Designing a minibinder for a TonB C-terminal domain protein

The target is a TonB C-terminal domain-containing protein from Flavobacteriales, or possibly one domain of it. Its binding site combines a beta strand near the end of the chain with a neighboring helical stretch.

Target sequence: MKKLLIFAVLMTSVNIFSQEAASANQEKIDINNTIYEDIPDKAEFPGGINAFRNNFSQTFKAGKVNGRGQIKSEVRFVVDQQGMITDITTIGENKSMNKEMERAIKAMSKTKWIPAKIDGQPVKFRFKLPITINLEN

Starting minibinder, 69 residues: DAIEKLPNGDYRVRNRITITVPMDGGELEQAIAPGTVIVKGTLADAEEAEKELINALFREAMRLMNQMQ

Predicted starting complex, target first:
Amino acid sequence: MKKLLIFAVLMTSVNIFSQEAASANQEKIDINNTIYEDIPDKAEFPGGINAFRNNFSQTFKAGKVNGRGQIKSEVRFVVDQQGMITDITTIGENKSMNKEMERAIKAMSKTKWIPAKIDGQPVKFRFKLPITINLEN
Amino acid sequence: DAIEKLPNGDYRVRNRITITVPMDGGELEQAIAPGTVIVKGTLADAEEAEKELINALFREAMRLMNQMQ
Repeated sequence: MKKLLIFAVLMTSVNIFSQEAASANQEKIDINNTIYEDIPDKAEFPGGINAFRNNFSQTFKAGKVNGRGQIKSEVRFVVDQQGMITDITTIGENKSMNKEMERAIKAMSKTKWIPAKIDGQPVKFRFKLPITINLEN
Repeated sequence: DAIEKLPNGDYRVRNRITITVPMDGGELEQAIAPGTVIVKGTLADAEEAEKELINALFREAMRLMNQMQ
């Protein structure tokens, strides 16, 4: 009886250690490689959203967009810990709109942003710019 | 039609752009900019003017949107 109780306790302890070892193999969150969204200290263009919209409107050439009626695109990009734009992508069905969205963001990439922060530490932040235009002729 | 040939041989170039973007808090913001330009010259001149008009209307719509802030 005592011998079986000691063996049962050891088997239970081994199972607990095995589960914790398996859990320890899970990948920890790497703040330097994590791209954040929806946090209070968001990435910010110098002069804020109005300055961003103004610069974007001076850069984006809507006349290059082919099509009529409603045209939707969302450009996404990462503002890194140094405030530089990376990883520019688009979601949309209109190829000329998507191409011009990407070109405009790339043309603006020389401007250093204020990086997003968590507890005062710069982090990577995904910025999303959905735009719908309606071209009525 | 965006480009219409007039009886005097000029071209009327007309467009309207509506821009919709999200605001802080998830509401959608919309601005509308119409415009018309009379072009003296060729159809190719009018076609280039249409692209330039659309560029100008996009800038105007964004300017109006910023004024709503």

The binder's second strand pairs with target Thr132, Asn134 and Glu136, while its helix lies along the target from Asn50 to Gly63. All structures and binding changes here are computational predictions, not laboratory observations. Each candidate makes substitutions in the parent, meaning the best binder so far.

What does Ala2Val/Asn15Ser do? Ala2, in the binder's opening loop, rests against target Asn137, and Asn15, on the pairing strand, grazes target Leu135, Glu136 and Asn137. Predicted binding is about the same, so the parent stays. Val2 keeps the Asn137 contact, while Ser15 has no lasting partner, suggesting that the asparagine's light contacts contribute little.

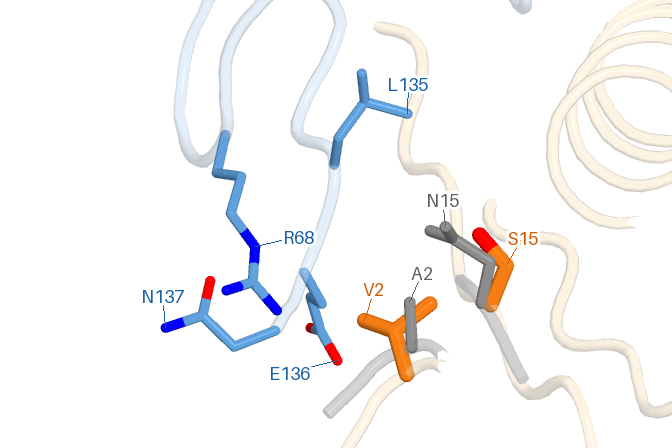
Ala2Val/Asn15Ser near target Leu135, Glu136 and Asn137, with old side chains in gray, new ones in orange and target residues in blue. Here and below, any dashes link polar atoms that lie close in one sampled model; the discussion ignores those that don't recur across predictions.

How does Ile19Thr/Met65Phe fare? The binder's strand residue Ile19 brushes target Ile131, Thr132 and Ile133, and its helix residue Met65 leans on target Arg53. The pair is predicted to destabilize the complex greatly and is dropped. Phe65 still meets Arg53, but binder residues 19 and 21 lose target Ile131, and binder Glu29 loses its salt bridge to Arg53. A new bridge between binder Glu50 and target Arg68 does not compensate. A polar threonine may suit the isoleucines poorly, or the rigid ring may disturb the arginine.

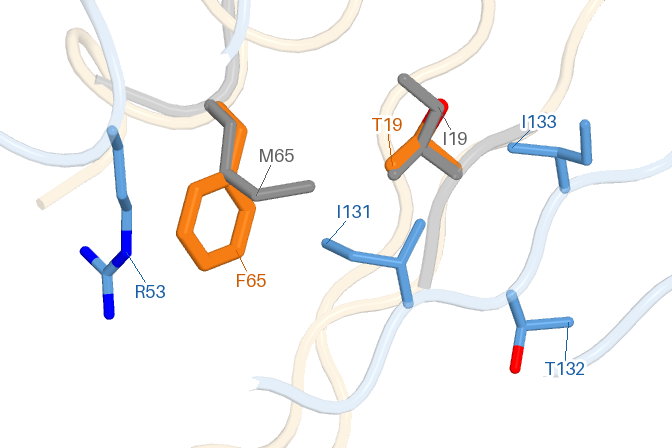
Ile19Thr/Met65Phe with target Arg53, Ile131, Thr132 and Ile133.

What about Arg59Lys/Asn66Leu, both on the helix? Arg59 lies against target Ser57 and Gln58, while Asn66 touches target Asn50 and Arg53 and hydrogen-bonds to the Asn50 backbone. Predicted binding hardly moves, and the parent is kept. Lys59 retains only Gln58. Leu66 gives up the hydrogen bond but adds target Asn54, and Arg53 gains a contact with binder Met23 while losing its bridge to binder Glu29. Extra packing may offset the lost polar interactions.

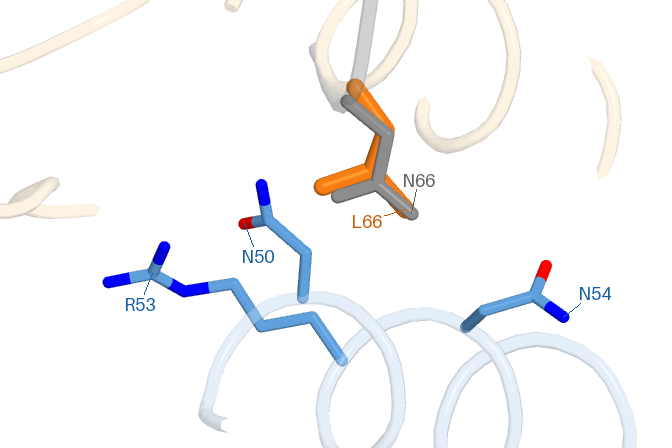
Asn66Leu with target Asn50, Arg53 and Asn54.

What does one added hydroxyl do in Phe58Tyr? From the binder's helix, Phe58 nestles among target Phe56, Ser57, Phe60, Ala62 and Ile133. Predicted binding is far weaker, so phenylalanine stays. Tyr58 loses Phe56 and Ile133, and other interactions go too, including binder Asn66's hydrogen bond to target Asn50. Burying a hydroxyl without a partner is costly, and this largely nonpolar pocket probably cannot accept one without displacing the ring.

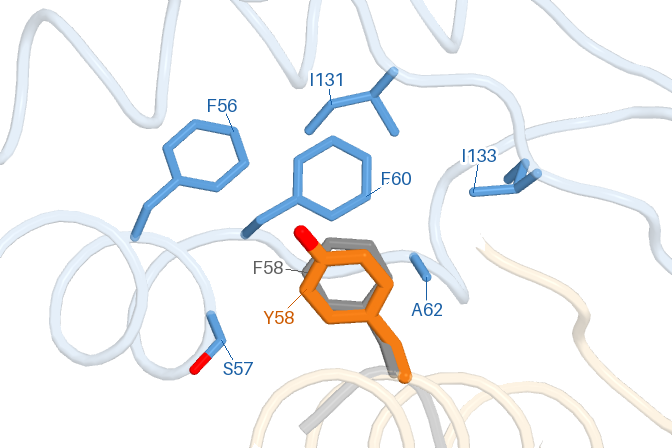
Phe58Tyr among target Phe56, Ser57, Phe60, Ala62 and Ile133.

How does Thr18Leu/Arg59Thr compare? On the binder's strand, Thr18 shares a backbone hydrogen bond with target Asn134; on its helix, Arg59 contacts target Ser57 and Gln58. The candidate is level with the parent in predicted binding and is not adopted. Leu18 preserves the bond and adds packing against Asn134, while Thr59 trades Gln58 for a hydrogen bond to the Ser57 backbone. Strand pairing uses main-chain atoms, which likely explains the tolerance at position 18.

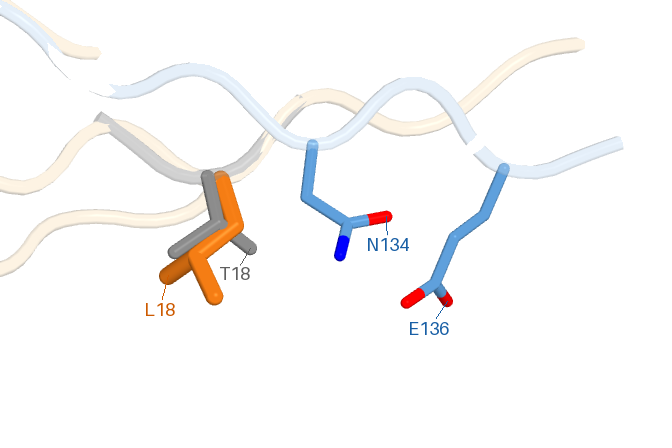
Thr18Leu with target Asn134 and Glu136.

What happens with Ile17Leu/Glu29Ile? Ile17, on the pairing strand, sits against target Ile133 and Leu135, and Glu29, on the binder's third strand, forms a salt bridge with target Arg53. Together the substitutions are predicted to stabilize the complex, and this candidate becomes the parent. Leu17 keeps only Leu135 in this model, and Ile29 has no consistent target contact. The contacts do not explain the gain, and neither substitution can be credited alone.

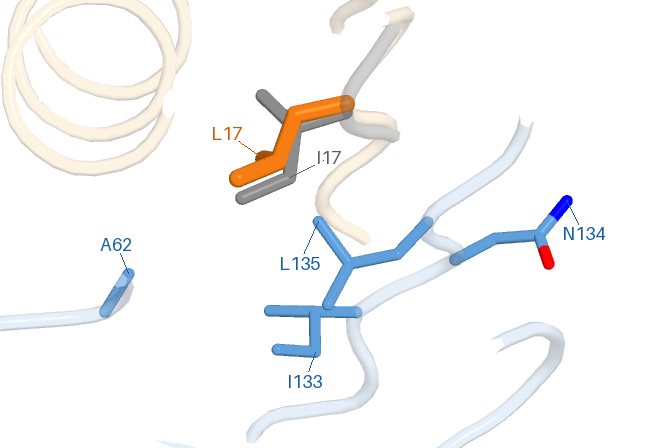
Ile17Leu with target Ala62, Ile133, Asn134 and Leu135.

What comes of Met23Asp/Ile32Thr? These positions lie on the binder's second and third strands, and neither holds a steady contact with the target. Predicted binding is stronger, so both substitutions carry forward. Asp23 lightly touches target Arg53, and binder Met65 settles against that arginine again. A negative charge near a positive side chain may help, though the effect cannot be separated from that of Thr32, which stays off the interface.

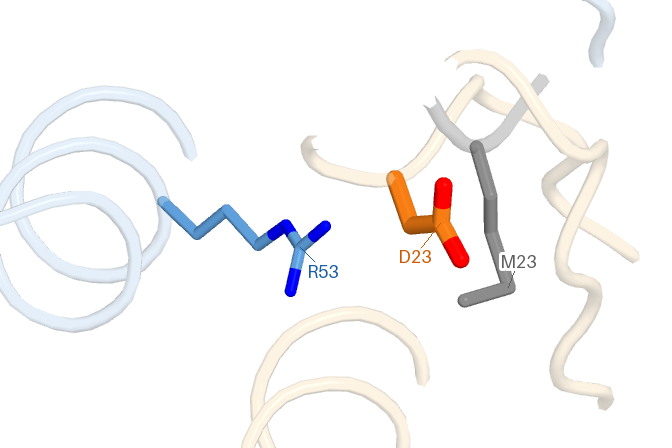
Met23Asp with target Arg53.

Does Val21Glu/Asp23Gly change anything? On the pairing strand, Val21 rests on target Ile131 and Asp23 skims target Arg53. The complex is predicted to be about as stable as before, and the parent stands. Glu21 swaps the Ile131 contact for a salt bridge to Arg53, Gly23 has no regular partner, and binder Met62 reaches target Phe56. The new interactions plausibly balance those given up.

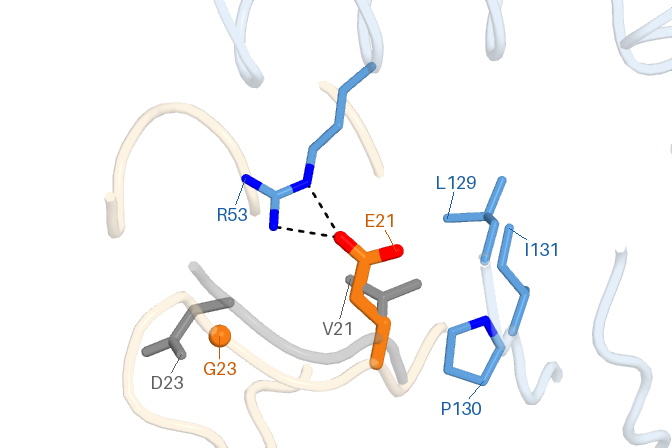
Val21Glu/Asp23Gly with target Arg53, Leu129, Pro130 and Ile131.

What is the effect of Asp1Asn? The binder's first residue makes only glancing contact with target Asn137. Predicted binding is essentially unchanged, and the aspartate is retained. Asn1 touches Asn137 just as lightly, so the side-chain charge seems to matter little where the two chain ends meet.

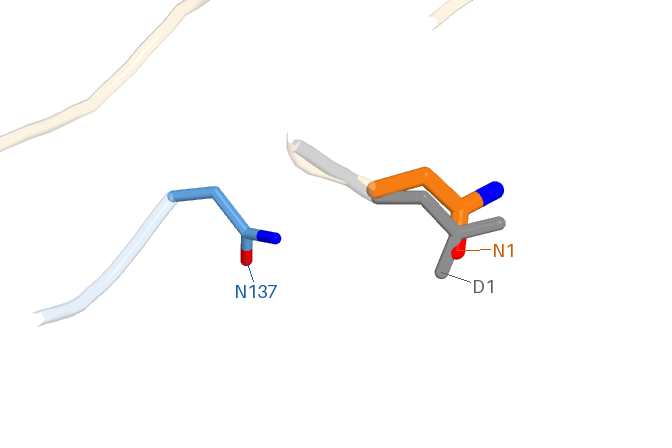
Asp1Asn with target Asn137.

Where does Leu17Glu/Asn55Arg lead? The binder's strand residue Leu17 lies against target Leu135. Its helix residue Asn55 touches target Lys61 and hydrogen-bonds to the backbone of target Ala62 and Gly63. Predicted binding is much weaker, and the pair is discarded. The binder cannot be placed reliably, so there are no new contacts to read. A charge beside a hydrophobic patch could be responsible, as could a long arginine where a short side chain fits.

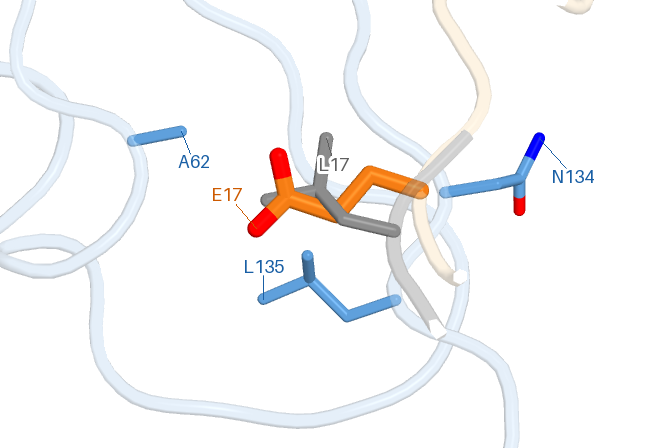
Leu17Glu with target Ala62, Asn134 and Leu135.

What do two aromatic rings do in Arg16Tyr/Ile19Trp? On the binder's strand, Arg16 engages target Glu136 through packing, a backbone hydrogen bond and a salt bridge, while Ile19 grazes target residues 131 to 133. This candidate is predicted to destabilize the complex severely and is set aside. Tyr16 loses the salt bridge, and Trp19 presses against target Phe56, Ser57 and Ile131. Hydrogen bonds appear elsewhere, but binder Ala2, Arg59 and Met65 lose target Asn137, Ser57 and Arg53, respectively. The bulky tryptophan may wedge the helix away, and the missing charge may also count.

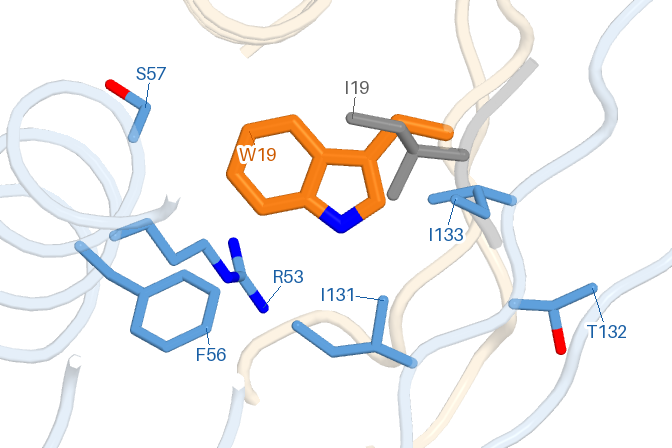
Ile19Trp with target Arg53, Phe56, Ser57, Ile131 and Ile133.

How does the helix respond to Lys51Glu/Asn55Asp? Lys51 rests on target Gly63, and Asn55 meets target Lys61 while bonding to the backbone of target Ala62 and Gly63. There is no clear shift in predicted binding, so the parent remains. Asp55, similar in shape to asparagine, keeps those contacts, and Glu51 adds a salt bridge to target Lys64. Surface salt bridges often yield little because water competes for both charges, which may apply here.

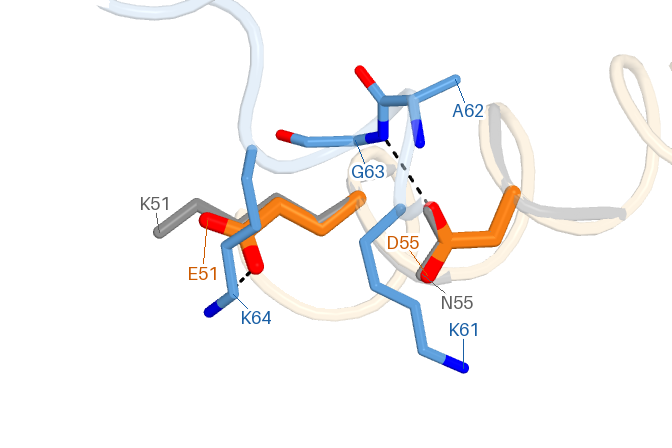
Lys51Glu/Asn55Asp with target Lys61, Ala62, Gly63 and Lys64.

What follows from Ile19Val/Val21Pro? Both are on the pairing strand, where Ile19 brushes target residues 131 to 133 and Val21 sits against target Ile131. Predicted binding weakens sharply, and neither substitution is kept. Both positions lose Ile131, and binder Met62 and Met65 come away from target Arg53. Proline lacks a backbone NH and fits strands poorly, making it a plausible cause, although shortening residue 19 could also contribute.

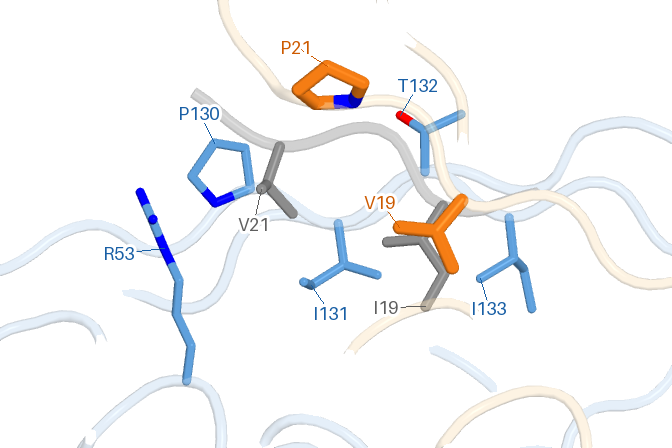
Ile19Val/Val21Pro with target Arg53, Pro130, Ile131, Thr132 and Ile133.

What does a branched side chain do in Met62Leu? On the binder's helix, Met62 lies across target Arg53 and Ser57. Predicted binding is comparable, and methionine stays. Leu62 holds both contacts, so it appears to fill the same role. New contacts elsewhere, including binder Ile19 with target Ile131 and binder Asp24 with target Ile49, bring no evident benefit.

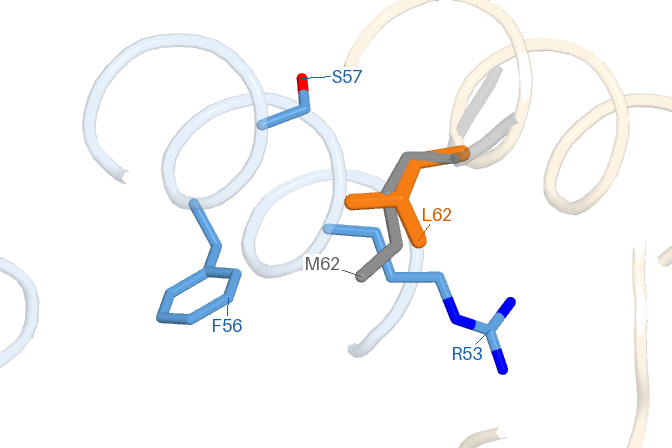
Met62Leu with target Arg53, Phe56 and Ser57.

How does lysine compare with arginine in Arg16Lys? The binder's Arg16 pairs with target Glu136 through both its backbone and its charged side chain. The substitution is predicted to leave stability much as it is, and the parent is retained. Lys16 reproduces the hydrogen bond, packing and salt bridge, suggesting that either positive side chain serves.

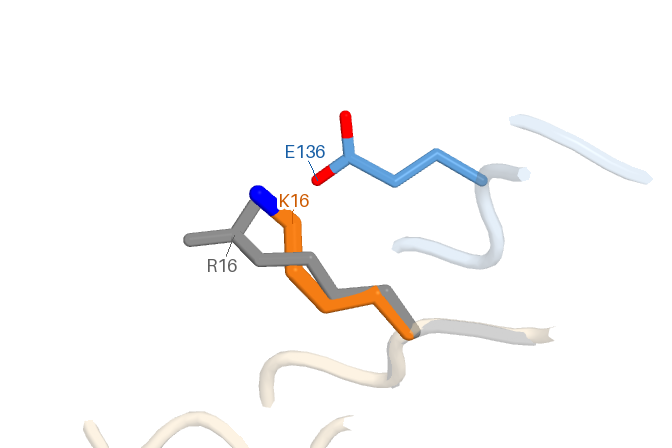
Arg16Lys with target Glu136.

What does Met65Ile do? Near the end of the binder's helix, Met65 leans on target Arg53. The substitution is predicted to stabilize the complex, making this candidate the parent. Ile65 keeps the contact, and Arg53 gains hydrogen bonds to binder Asn66 and the backbone of binder Pro22. The shorter, less flexible isoleucine may hold the arginine where both strand and helix can reach it.

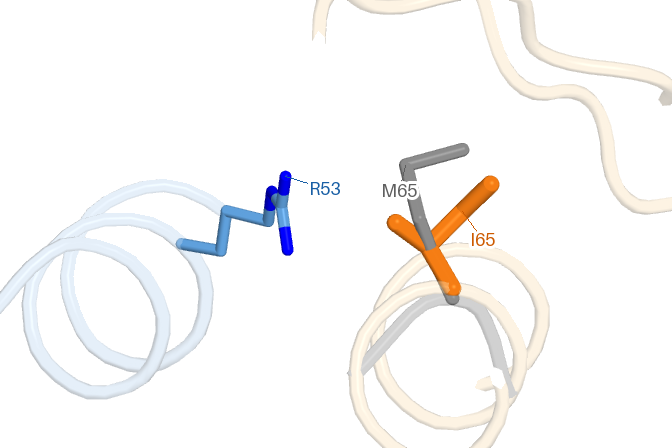
Met65Ile with target Arg53.

The best design overall carries Ile17Leu/Met23Asp/Glu29Ile/Ile32Thr/Met65Ile, and its predicted binding is far stronger than the starting binder's. Its confidently modelled interface also includes a salt bridge from binder Asp24 to target Lys42.

Final sequence: DAIEKLPNGDYRVRNRLTITVPDDGGELIQATAPGTVIVKGTLADAEEAEKELINALFREAMRLINQMQ

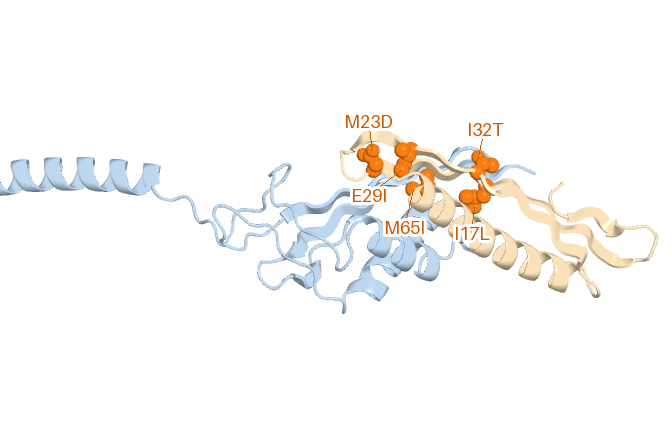
The whole final complex, with the target in pale blue, the binder in pale orange and side chains that differ from the start as orange spheres.

The predictions favor a binder that pairs a regular strand with target Thr132, Asn134 and Glu136 through the backbone of its residues 20, 18 and 16. Along that strand, they favor arginine or lysine at 16, facing target Glu136, and medium-sized hydrophobic residues, Leu17, Ile19 and Val21, beside target Leu135, Ile133 and Ile131. Glutamate at 21 is tolerated in a candidate where it bridges to target Arg53.

On the binder's helix, the clearest preference is for phenylalanine at 58, in the pocket lined by target Phe56, Phe60 and Ile133. Asparagine or aspartate at 55 suits the backbone of target Ala62 and Gly63. Around target Arg53, the favored binder residues are methionine or leucine at 62 and isoleucine at 65, possibly helped by aspartate at 23. Binder positions 1, 2, 15, 18, 51 and 59 look more forgiving.

The substitution most clearly worth avoiding is tyrosine at 58. The predictions also argue against a polar, smaller or much larger residue at 19, proline at 21, glutamate at 17, arginine at 55 and aromatic rings at 16 or 65, though each of these appears only alongside another substitution, so its own share of the loss is uncertain.